User: The target is a secreted protein from an Actinomycetes bacterium, possibly a single domain of it, and the binder is a 78-residue minibinder.

Target sequence: MNRRITSTLIVSALIASTTLAGCSSKADPSAMRSECSKIADILGVVLEDLTTINDGLGQLDVSQFTERRNNLQDQQTKLSALDITDGILANDVKNMSGALQVVIDDLGRIAKDGPDAISSTASDIDKLTATAERVTGSCL

Starting binder: EEEEEEEEEEELLKLFKILIKVEKYLRKHGSISPSEKKFFYRLLKFLKAKIEKYKNSYLFEEAIAFLKEVKDIFEKIQ

The two are predicted to dock like this:
Amino acid sequence: MNRRITSTLIVSALIASTTLAGCSSKADPSAMRSECSKIADILGVVLEDLTTINDGLGQLDVSQFTERRNNLQDQQTKLSALDITDGILANDVKNMSGALQVVIDDLGRIAKDGPDAISSTASDIDKLTATAERVTGSCL
Amino acid sequence: EEEEEEEEEEELLKLFKILIKVEKYLRKHGSISPSEKKFFYRLLKFLKAKIEKYKNSYLFEEAIAFLKEVKDIFEKIQ
Repeated sequence: MNRRITSTLIVSALIASTTLAGCSSKADPSAMRSECSKIADILGVVLEDLTTINDGLGQLDVSQFTERRNNLQDQQTKLSALDITDGILANDVKNMSGALQVVIDDLGRIAKDGPDAISSTASDIDKLTATAERVTGSCL
Repeated sequence: EEEEEEEEEEELLKLFKILIKVEKYLRKHGSISPSEKKFFYRLLKFLKAKIEKYKNSYLFEEAIAFLKEVKDIFEKIQ
């Protein structure tokens, strides 16, 4: 109870004025949890790869980028095979899949041509991150 | 300057929202599957790294403190 009161004060002070549209427009959480179990493994790997990629960009160390690209390609293949029936979740996943493909292509260019494309890749990674966060929020 | 600070606040608020949902999920269910444990571990690690980008935000200490609280709940869940 006390910890929830503390967390609620943080939320109330900072988030209550925004009244997030996602909260009011999201589908029933138990229906989305069912489809989200299929997404969770894919999304978890994407988030783990993004953690590694972001660390590599911050250190100017691209040595892991080929392996991360190949792993992300595997996730894209799995994501494309999912049959998601909830309209809101399907749209969120579609947006993530599009942003994921851009990052996959960027990592391929960095692996082939070297790190000169890092700054444009960072912007594309931010877009993928935003879509992954939206999918995460929709599933919880 | 003001635009950059507002973007950092918006990003941290999104991360707070995710952490609140994680907390509510973990408290509601009491136990989670091995697959869910793997997902939440990866998610919390990702969120920590992202919050640390905003060390200069006035919200940083609250975000890190809340992340730690959620991590403690996660580590105790069966």

What is the site like?

Advisor: It is mostly helical. The target offers nonpolar residues such as Leu43, Leu47 and Leu50, acidic ones such as Asp41, Glu48 and Glu133, and loop residues including Met32 and Leu140. Every structure here is computed, and every outcome comes from comparing predicted interfaces, with nothing measured.

User: Call the best binder so far the parent sequence, and compare each variant with it. Does Leu13Tyr raise, lower or preserve binding?

Advisor: It is predicted to preserve it, and the parent sequence stays. Leu13, in the binder's first helix, rests against target Leu14, which tyrosine only grazes. That contact seems to matter little.

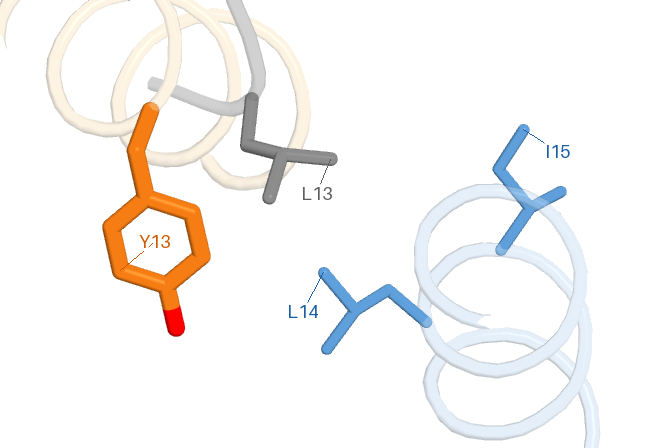
Leu13Tyr beside target Leu14 and Ile15, with the old side chain gray, the new one orange and target residues blue. Each close-up shows one of several predicted models, with close polar atoms joined by dashes; the text goes by what most predictions agree on, which may be fewer bonds.

User: What do Lys21Asn and Glu62Gln together do to affinity?

Advisor: They sharply reduce predicted affinity and are dropped. Binder Lys21, in helix 1, hydrogen-bonds to the backbone of target Gly137 and lies against target Leu140, while binder Glu62, in helix 3, has no steady contact. Asparagine may be too short to reach, but the variant has no reliable modelled placement to inspect.

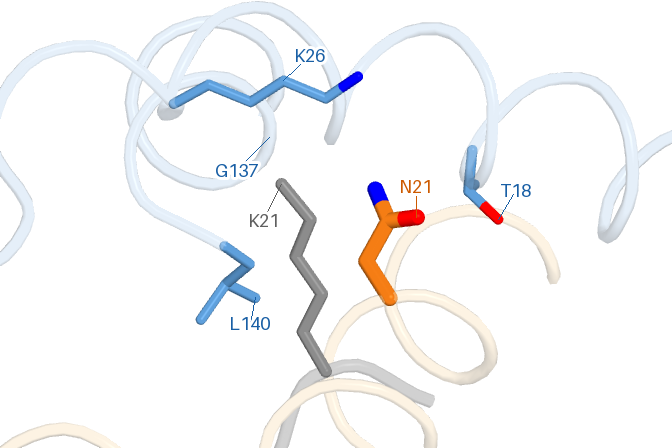
Lys21Asn with target Gly137 and Leu140.

User: Would one expect the Phe40Tyr, Glu69Ile variant to bind less well than the parent sequence?

Advisor: Yes, far weaker binding is expected, so neither is kept. Binder Phe40, in helix 2, touches target Leu140, whereas binder Glu69, in helix 3, has no lasting target partner. A hydroxyl might suit that nonpolar contact poorly, though the complex is too uncertain to tell.

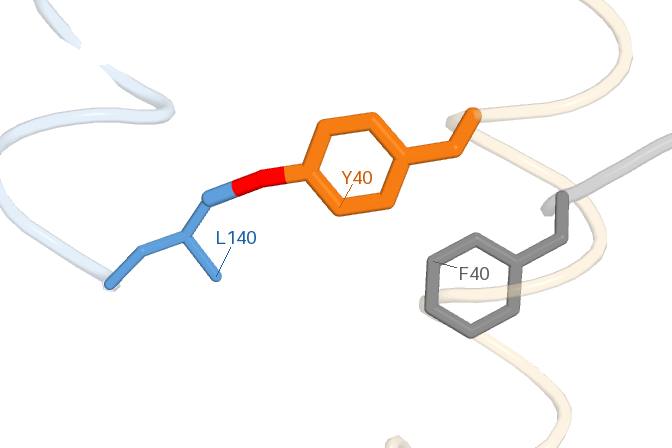
Phe40Tyr with target Leu140.

User: Assume Glu11His and His29Asp are introduced. Is binding predicted to drop?

Advisor: Yes, it is predicted to drop steeply, and the parent sequence stands. The binder's loop residue His29 hydrogen-bonds to target Arg33, while its Glu11, in helix 1, makes no steady contact. Aspartate could in principle pair with arginine, but no dependable arrangement emerges, leaving the cause unclear.

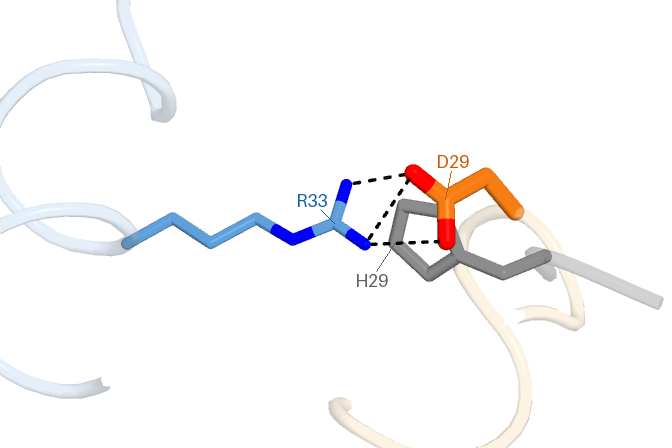
His29Asp with target Arg33.

User: Predict the effect of Ile18Leu on complex formation.

Advisor: Complex formation is predicted to be favoured, and this variant becomes the parent sequence. In binder helix 1, isoleucine lies against target Glu133, and leucine reaches target Thr136 as well. Leucine branches farther from the backbone, which may fit this surface better. Elsewhere, binder Lys17 gains contact with target Leu14, and binder Leu43 loses target Thr136.

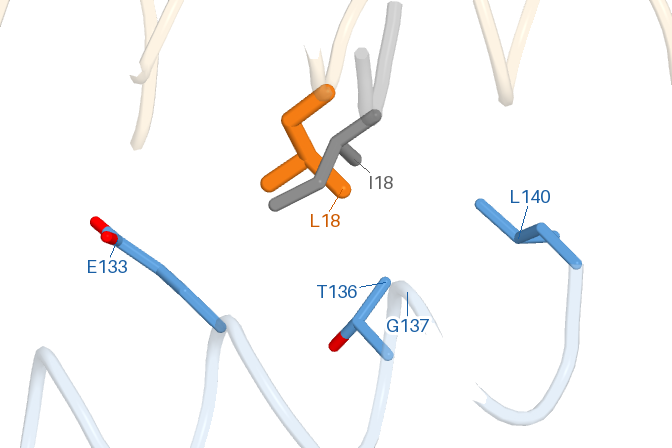
Ile18Leu with target Glu133 and Thr136.

User: Do His29Lys and Phe46Leu together raise, lower or preserve binding?

Advisor: They lower predicted binding greatly and are discarded. In the parent sequence, His29 hydrogen-bonds to target Arg33, and Phe46, in helix 2, sits against target Leu47 and Thr129. The smaller leucine may fail to span that patch, but the variant cannot be placed with confidence, and either substitution could be responsible.

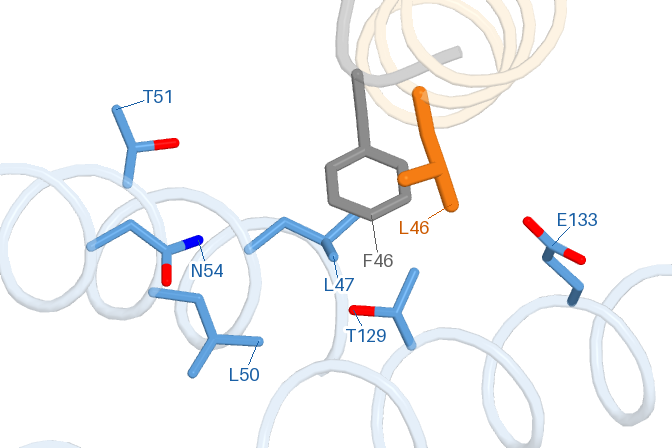
Phe46Leu with target Leu47, Leu50 and Thr129.

User: What does Phe39Ser do to affinity?

Advisor: It severely reduces predicted affinity, so phenylalanine stays. From binder helix 2, the ring covers target Ala40, Leu43 and Thr136. With serine, no trustworthy complex is predicted. A small polar side chain probably leaves this largely nonpolar patch uncovered, giving up the benefit of shielding it from water.

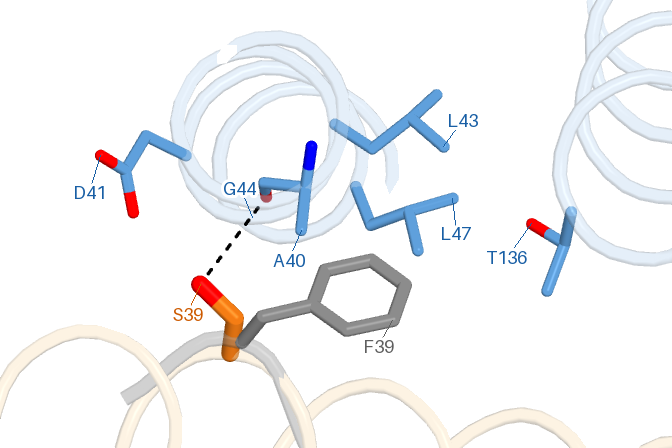
Phe39Ser with target Ala40, Leu43 and Thr136.

User: Would one anticipate weaker binding with Lys21Thr and Leu43Phe?

Advisor: Yes, much weaker binding is predicted, and neither carries forward. Binder Lys21 bonds to the backbone of target Gly137, and binder Leu43, in helix 2, meets target Leu47. Threonine may lack reach, or phenylalanine may crowd the interface, but the variant's position is too uncertain to show either.

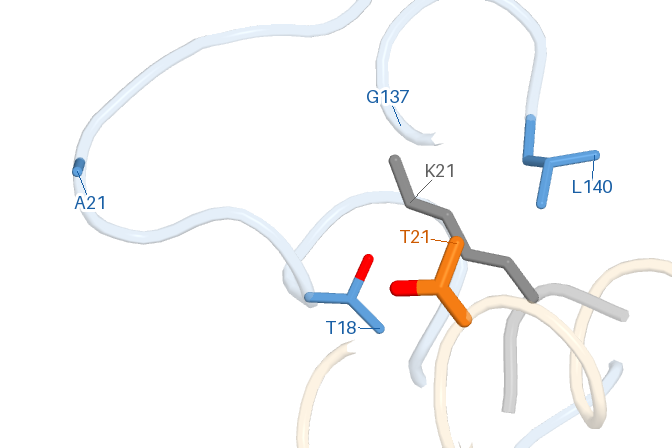
Lys21Thr with target Gly137 and Leu140.

User: Suppose Ile20Val and Tyr25Phe are introduced. Is binding predicted to drop?

Advisor: No, it is predicted to rise, and both helix 1 substitutions join Ile18Leu in the parent sequence. Binder Ile20 touches target Leu14 and Ile15, contacts that valine gives up. Binder Tyr25 hydrogen-bonds to target Arg33 and touches target Leu140. Phenylalanine loses the bond but nestles among target Ala31, Met32 and Leu140, plausibly a good setting for a nonpolar ring, although neither substitution is tested alone.

Elsewhere, binder Val22 gains target Leu140, binder Leu43 regains target Thr136, and target Asp41 trades a hydrogen bond with binder Ser35 for a salt bridge with binder Arg42.

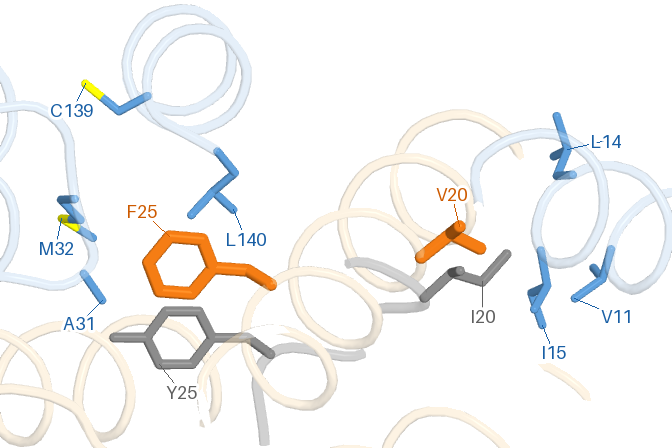
Tyr25Phe and Ile20Val with target Leu14, Ile15, Ala31, Met32 and Leu140.

User: Predict how Phe16Tyr with His29Tyr affects complex formation.

Advisor: It is predicted to be disfavoured, so the pair is dropped. Binder Phe16, in helix 1, contacts target Val11, but tyrosine does not hold there. Binder His29 now leans on target Ala31, whereas its replacement only brushes target Pro29. Binder Arg42 also loses its bridge to target Asp41. Looser packing at either substituted position could contribute.

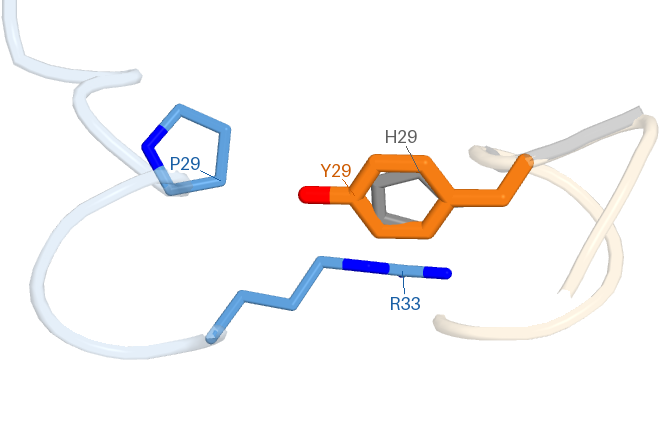
His29Tyr with target Pro29 and Arg33, the old binder overlaid on the new pose.

User: Does Glu36Ile with Phe39Tyr raise, lower or preserve binding?

Advisor: It lowers predicted binding by a wide margin, and the parent sequence holds. Binder Glu36, in helix 2, hydrogen-bonds to target Ser30 and the backbone of target Ala31 and Met32. Isoleucine's side chain cannot do so, and merely skims target Ser37 and Ala40. Binder Tyr39 adds a hydrogen bond to target Thr136 but loses phenylalanine's contacts with target Met32 and Gly44. Releasing the target loop may outweigh the gains, which include a salt bridge from binder Lys53 to target Asp126.

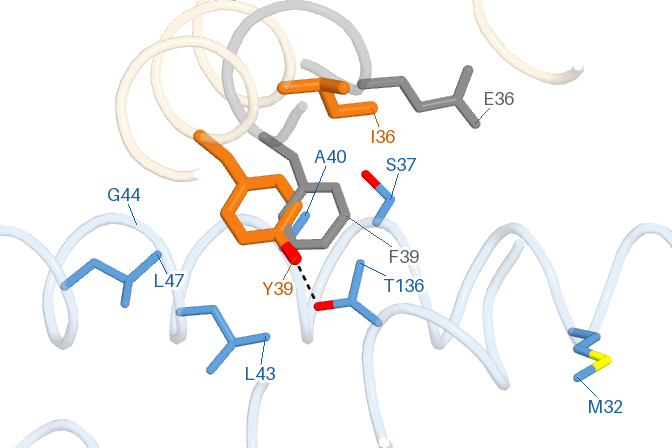
Phe39Tyr and Glu36Ile with target Met32, Ser37, Ala40 and Thr136.

User: What do Glu5Ile and Phe16Tyr do to affinity?

Advisor: They leave predicted affinity about the same and are not adopted. Binder position 5, in helix 1, has no steady contact either way, and Tyr16 again loses target Val11. The binder shifts, breaking its Lys21 bond to target Gly137 and its Arg42 bridge to target Asp41. This tolerance hints that His29Tyr is the costlier half of the earlier Phe16Tyr pairing.

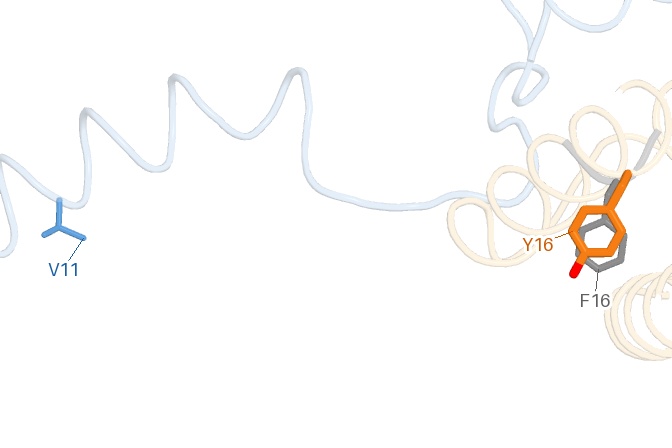
Phe16Tyr with target Val11.

User: Would one expect the Phe39Gln variant to bind less well?

Advisor: Yes, far weaker binding is expected, and it is rejected. Binder Phe39 now contacts target Met32, Ala40, Leu43, Gly44 and Thr136, while glutamine yields no reliable complex. It is longer than serine yet also fares badly, suggesting that the patch calls for nonpolar bulk.

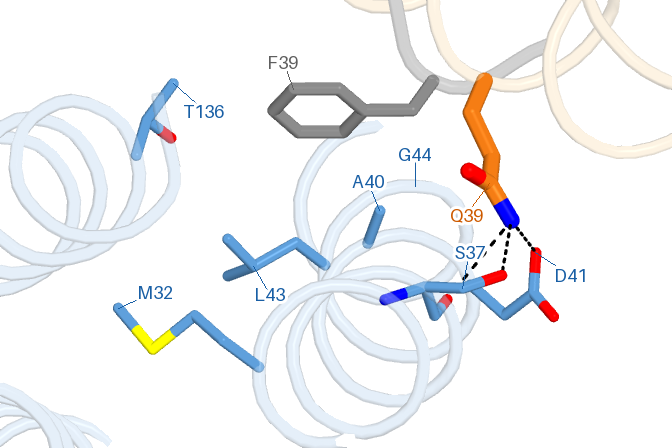
Phe39Gln with target Met32, Ala40, Leu43, Gly44 and Thr136.

User: Assume Lys50His and Leu59Gln are introduced. Is binding predicted to drop?

Advisor: Yes, it is predicted to drop, so neither stays. Binder Lys50, in helix 2, touches target Thr129 and forms a salt bridge with target Glu133; histidine keeps only the former contact. In binder helix 3, Leu59Gln removes a faint contact with target Ser7. The binder also shifts, with its Phe16 leaving target Val11 and its Val22 leaving target Leu140, so no single loss can be blamed.

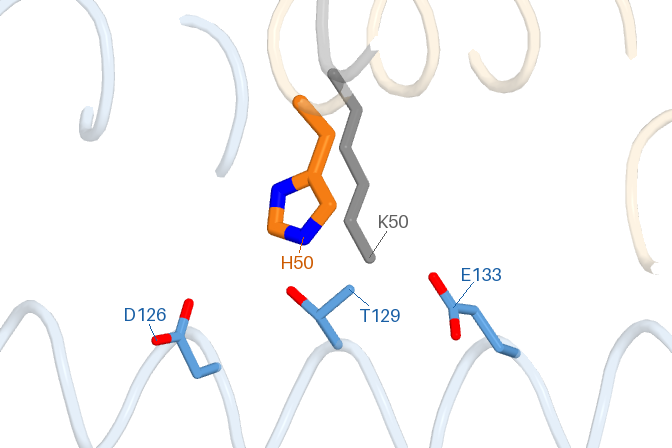
Lys50His with target Asp126, Thr129 and Glu133.

User: Predict the effect of Ser31Arg and Phe39Met on complex formation.

Advisor: It is predicted to be strongly disfavoured, leaving the parent sequence unchanged. In the binder's loop, Ser31Arg swaps a glancing contact with target Ala31 for one with target Arg33. Binder Met39 retains only target Ala40 from the ring's broad footprint, and the binder moves. Flexible methionine may be a poor stand-in for a flat ring, although its effect is not isolated.

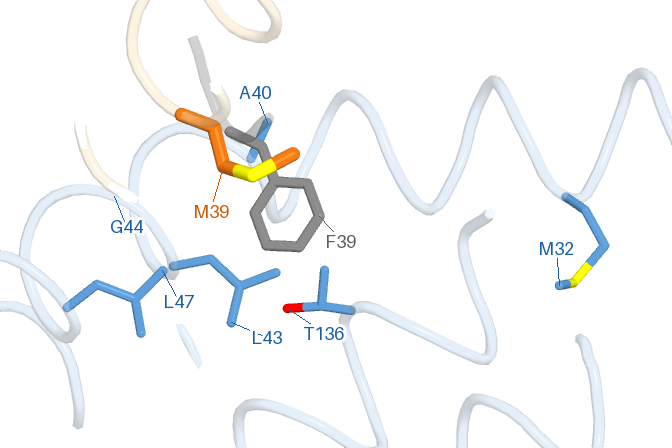
Phe39Met with target Met32, Ala40 and Leu43.

User: Do Lys17Leu and Phe40Pro raise, lower or preserve binding?

Advisor: They lower predicted binding drastically and are set aside. Binder Lys17, in helix 1, hardly reaches target Leu14, but binder Phe40 presses against target Met32 and Leu140. Proline removes the ring and lacks the backbone hydrogen that helices rely on, so it may distort helix 2. There is no dependable structure to confirm this.

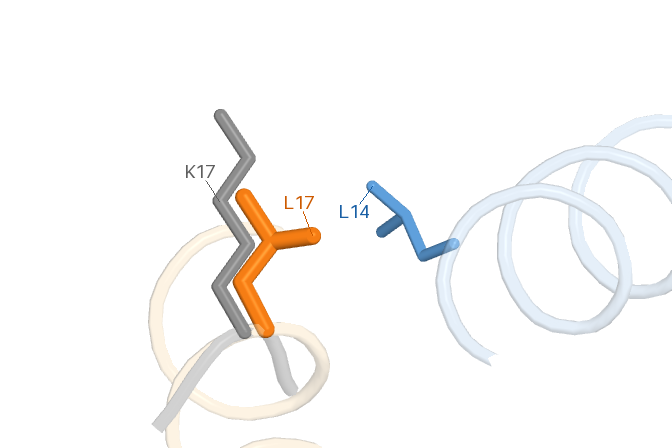
Lys17Leu with target Leu14, the variant overlaid on the earlier design's pose.

User: What do Glu1Ser and Lys50Glu do to affinity?

Advisor: They raise predicted affinity, and both enter the parent sequence. The binder's first residue has no steady contact before or after. At binder position 50, the salt bridge to target Glu133 and contact with target Thr129 give way to neighbouring negative charges, which would normally repel. Binder Phe39 also loses target Thr136, and binder Arg42 its bridge to target Asp41. The contacts do not explain this gain.

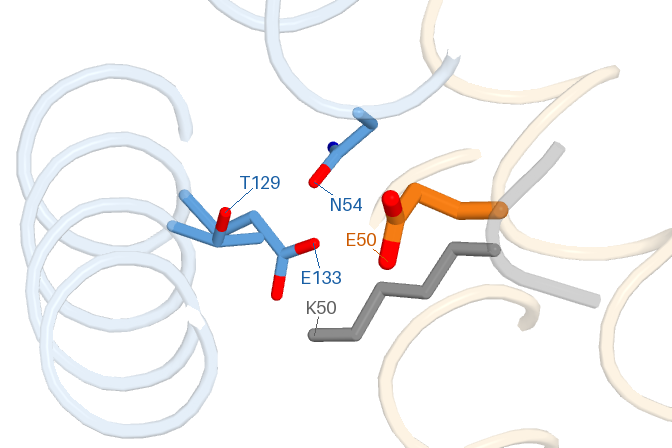
Lys50Glu with target Asn54, Thr129 and Glu133.

User: Would one anticipate weaker binding from the Phe46Tyr variant?

Advisor: Yes, weaker binding is predicted, so phenylalanine remains. Both rings contact target Leu47 and Leu50, but tyrosine exchanges target Thr129 for a hydrogen bond to target Glu133. Binder Arg42 recovers target Asp41, while the binder's Glu36 and Phe40 lose some packing against the target loop around Met32. Accommodating the hydroxyl may cost more than its bond returns.

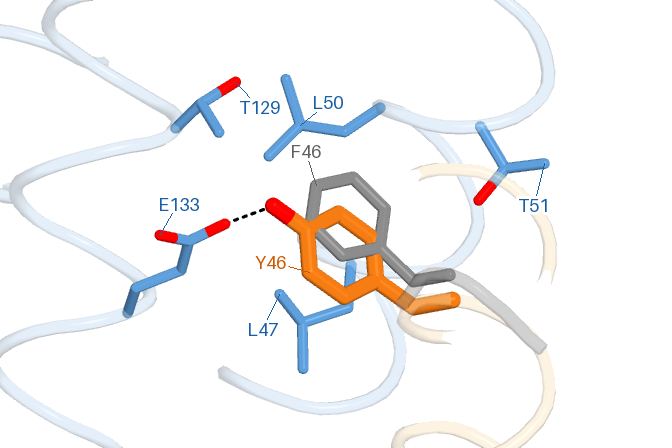
Phe46Tyr with target Leu47, Leu50, Thr129 and Glu133.

User: Suppose Leu13Val and Glu36Lys are introduced. Is binding predicted to drop?

Advisor: Yes, it is predicted to fall sharply, and neither is kept. Binder Leu13 has no steady contact in this parent sequence, whereas binder Glu36 hydrogen-bonds to target Ser30, Ala31 and Met32. Lysine cannot accept hydrogen bonds as glutamate does, making it the likelier cause, though the variant has no well-defined placement.

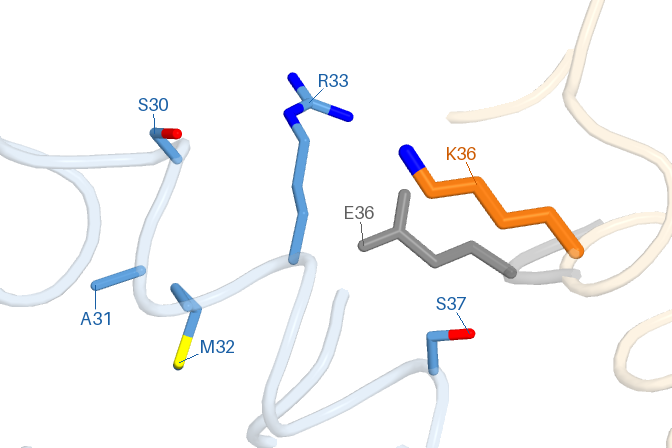
Glu36Lys with target Ser30, Ala31 and Met32.

User: Which design is best overall?

Advisor: The variant carrying Glu1Ser, Ile18Leu, Ile20Val, Tyr25Phe and Lys50Glu. It is predicted to bind far better than the starting binder, with a confidently modelled interface.

Its sequence: SEEEEEEEEEELLKLFKLLVKVEKFLRKHGSISPSEKKFFYRLLKFLKAEIEKYKNSYLFEEAIAFLKEVKDIFEKIQ

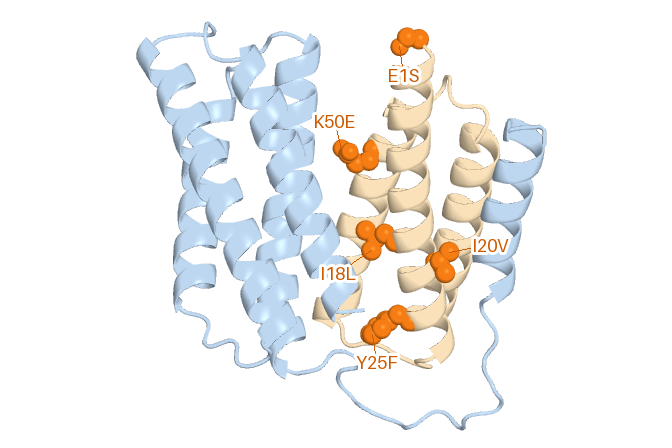
The whole final complex, with the target pale blue, the binder pale orange and side chains that differ from the start as orange spheres.

User: What does this target want from a binder?

Advisor: The predictions favour a nonpolar face on binder helix 2. Its Phe39 covers target Met32, Ala40, Leu43 and Gly44, and its Phe46 covers target Leu47, Leu50 and Thr129, with single substitutions supporting phenylalanine at both. Binder Phe40 and Leu43 complete that face. On helix 1, they favour Leu18 against target Glu133 and Thr136, and Phe25 against target Ala31, Met32 and Leu140, though Phe25 shares its credit with binder Val20.

Around this core, the favoured binder keeps Glu36 bonded to the target loop, Lys21 reaching the backbone of target Gly137, His29 against target Ala31, and Arg42 paired with target Glu48. The evidence here is less direct, since the first three change only in paired variants and Arg42 never changes. A salt bridge from binder position 50 appears dispensable.

The predictions argue against small or polar residues at binder position 39 and a hydroxyl on ring 46. More tentatively, they discourage proline in helix 2 and replacing the binder's Lys21, His29, Glu36 or Phe40.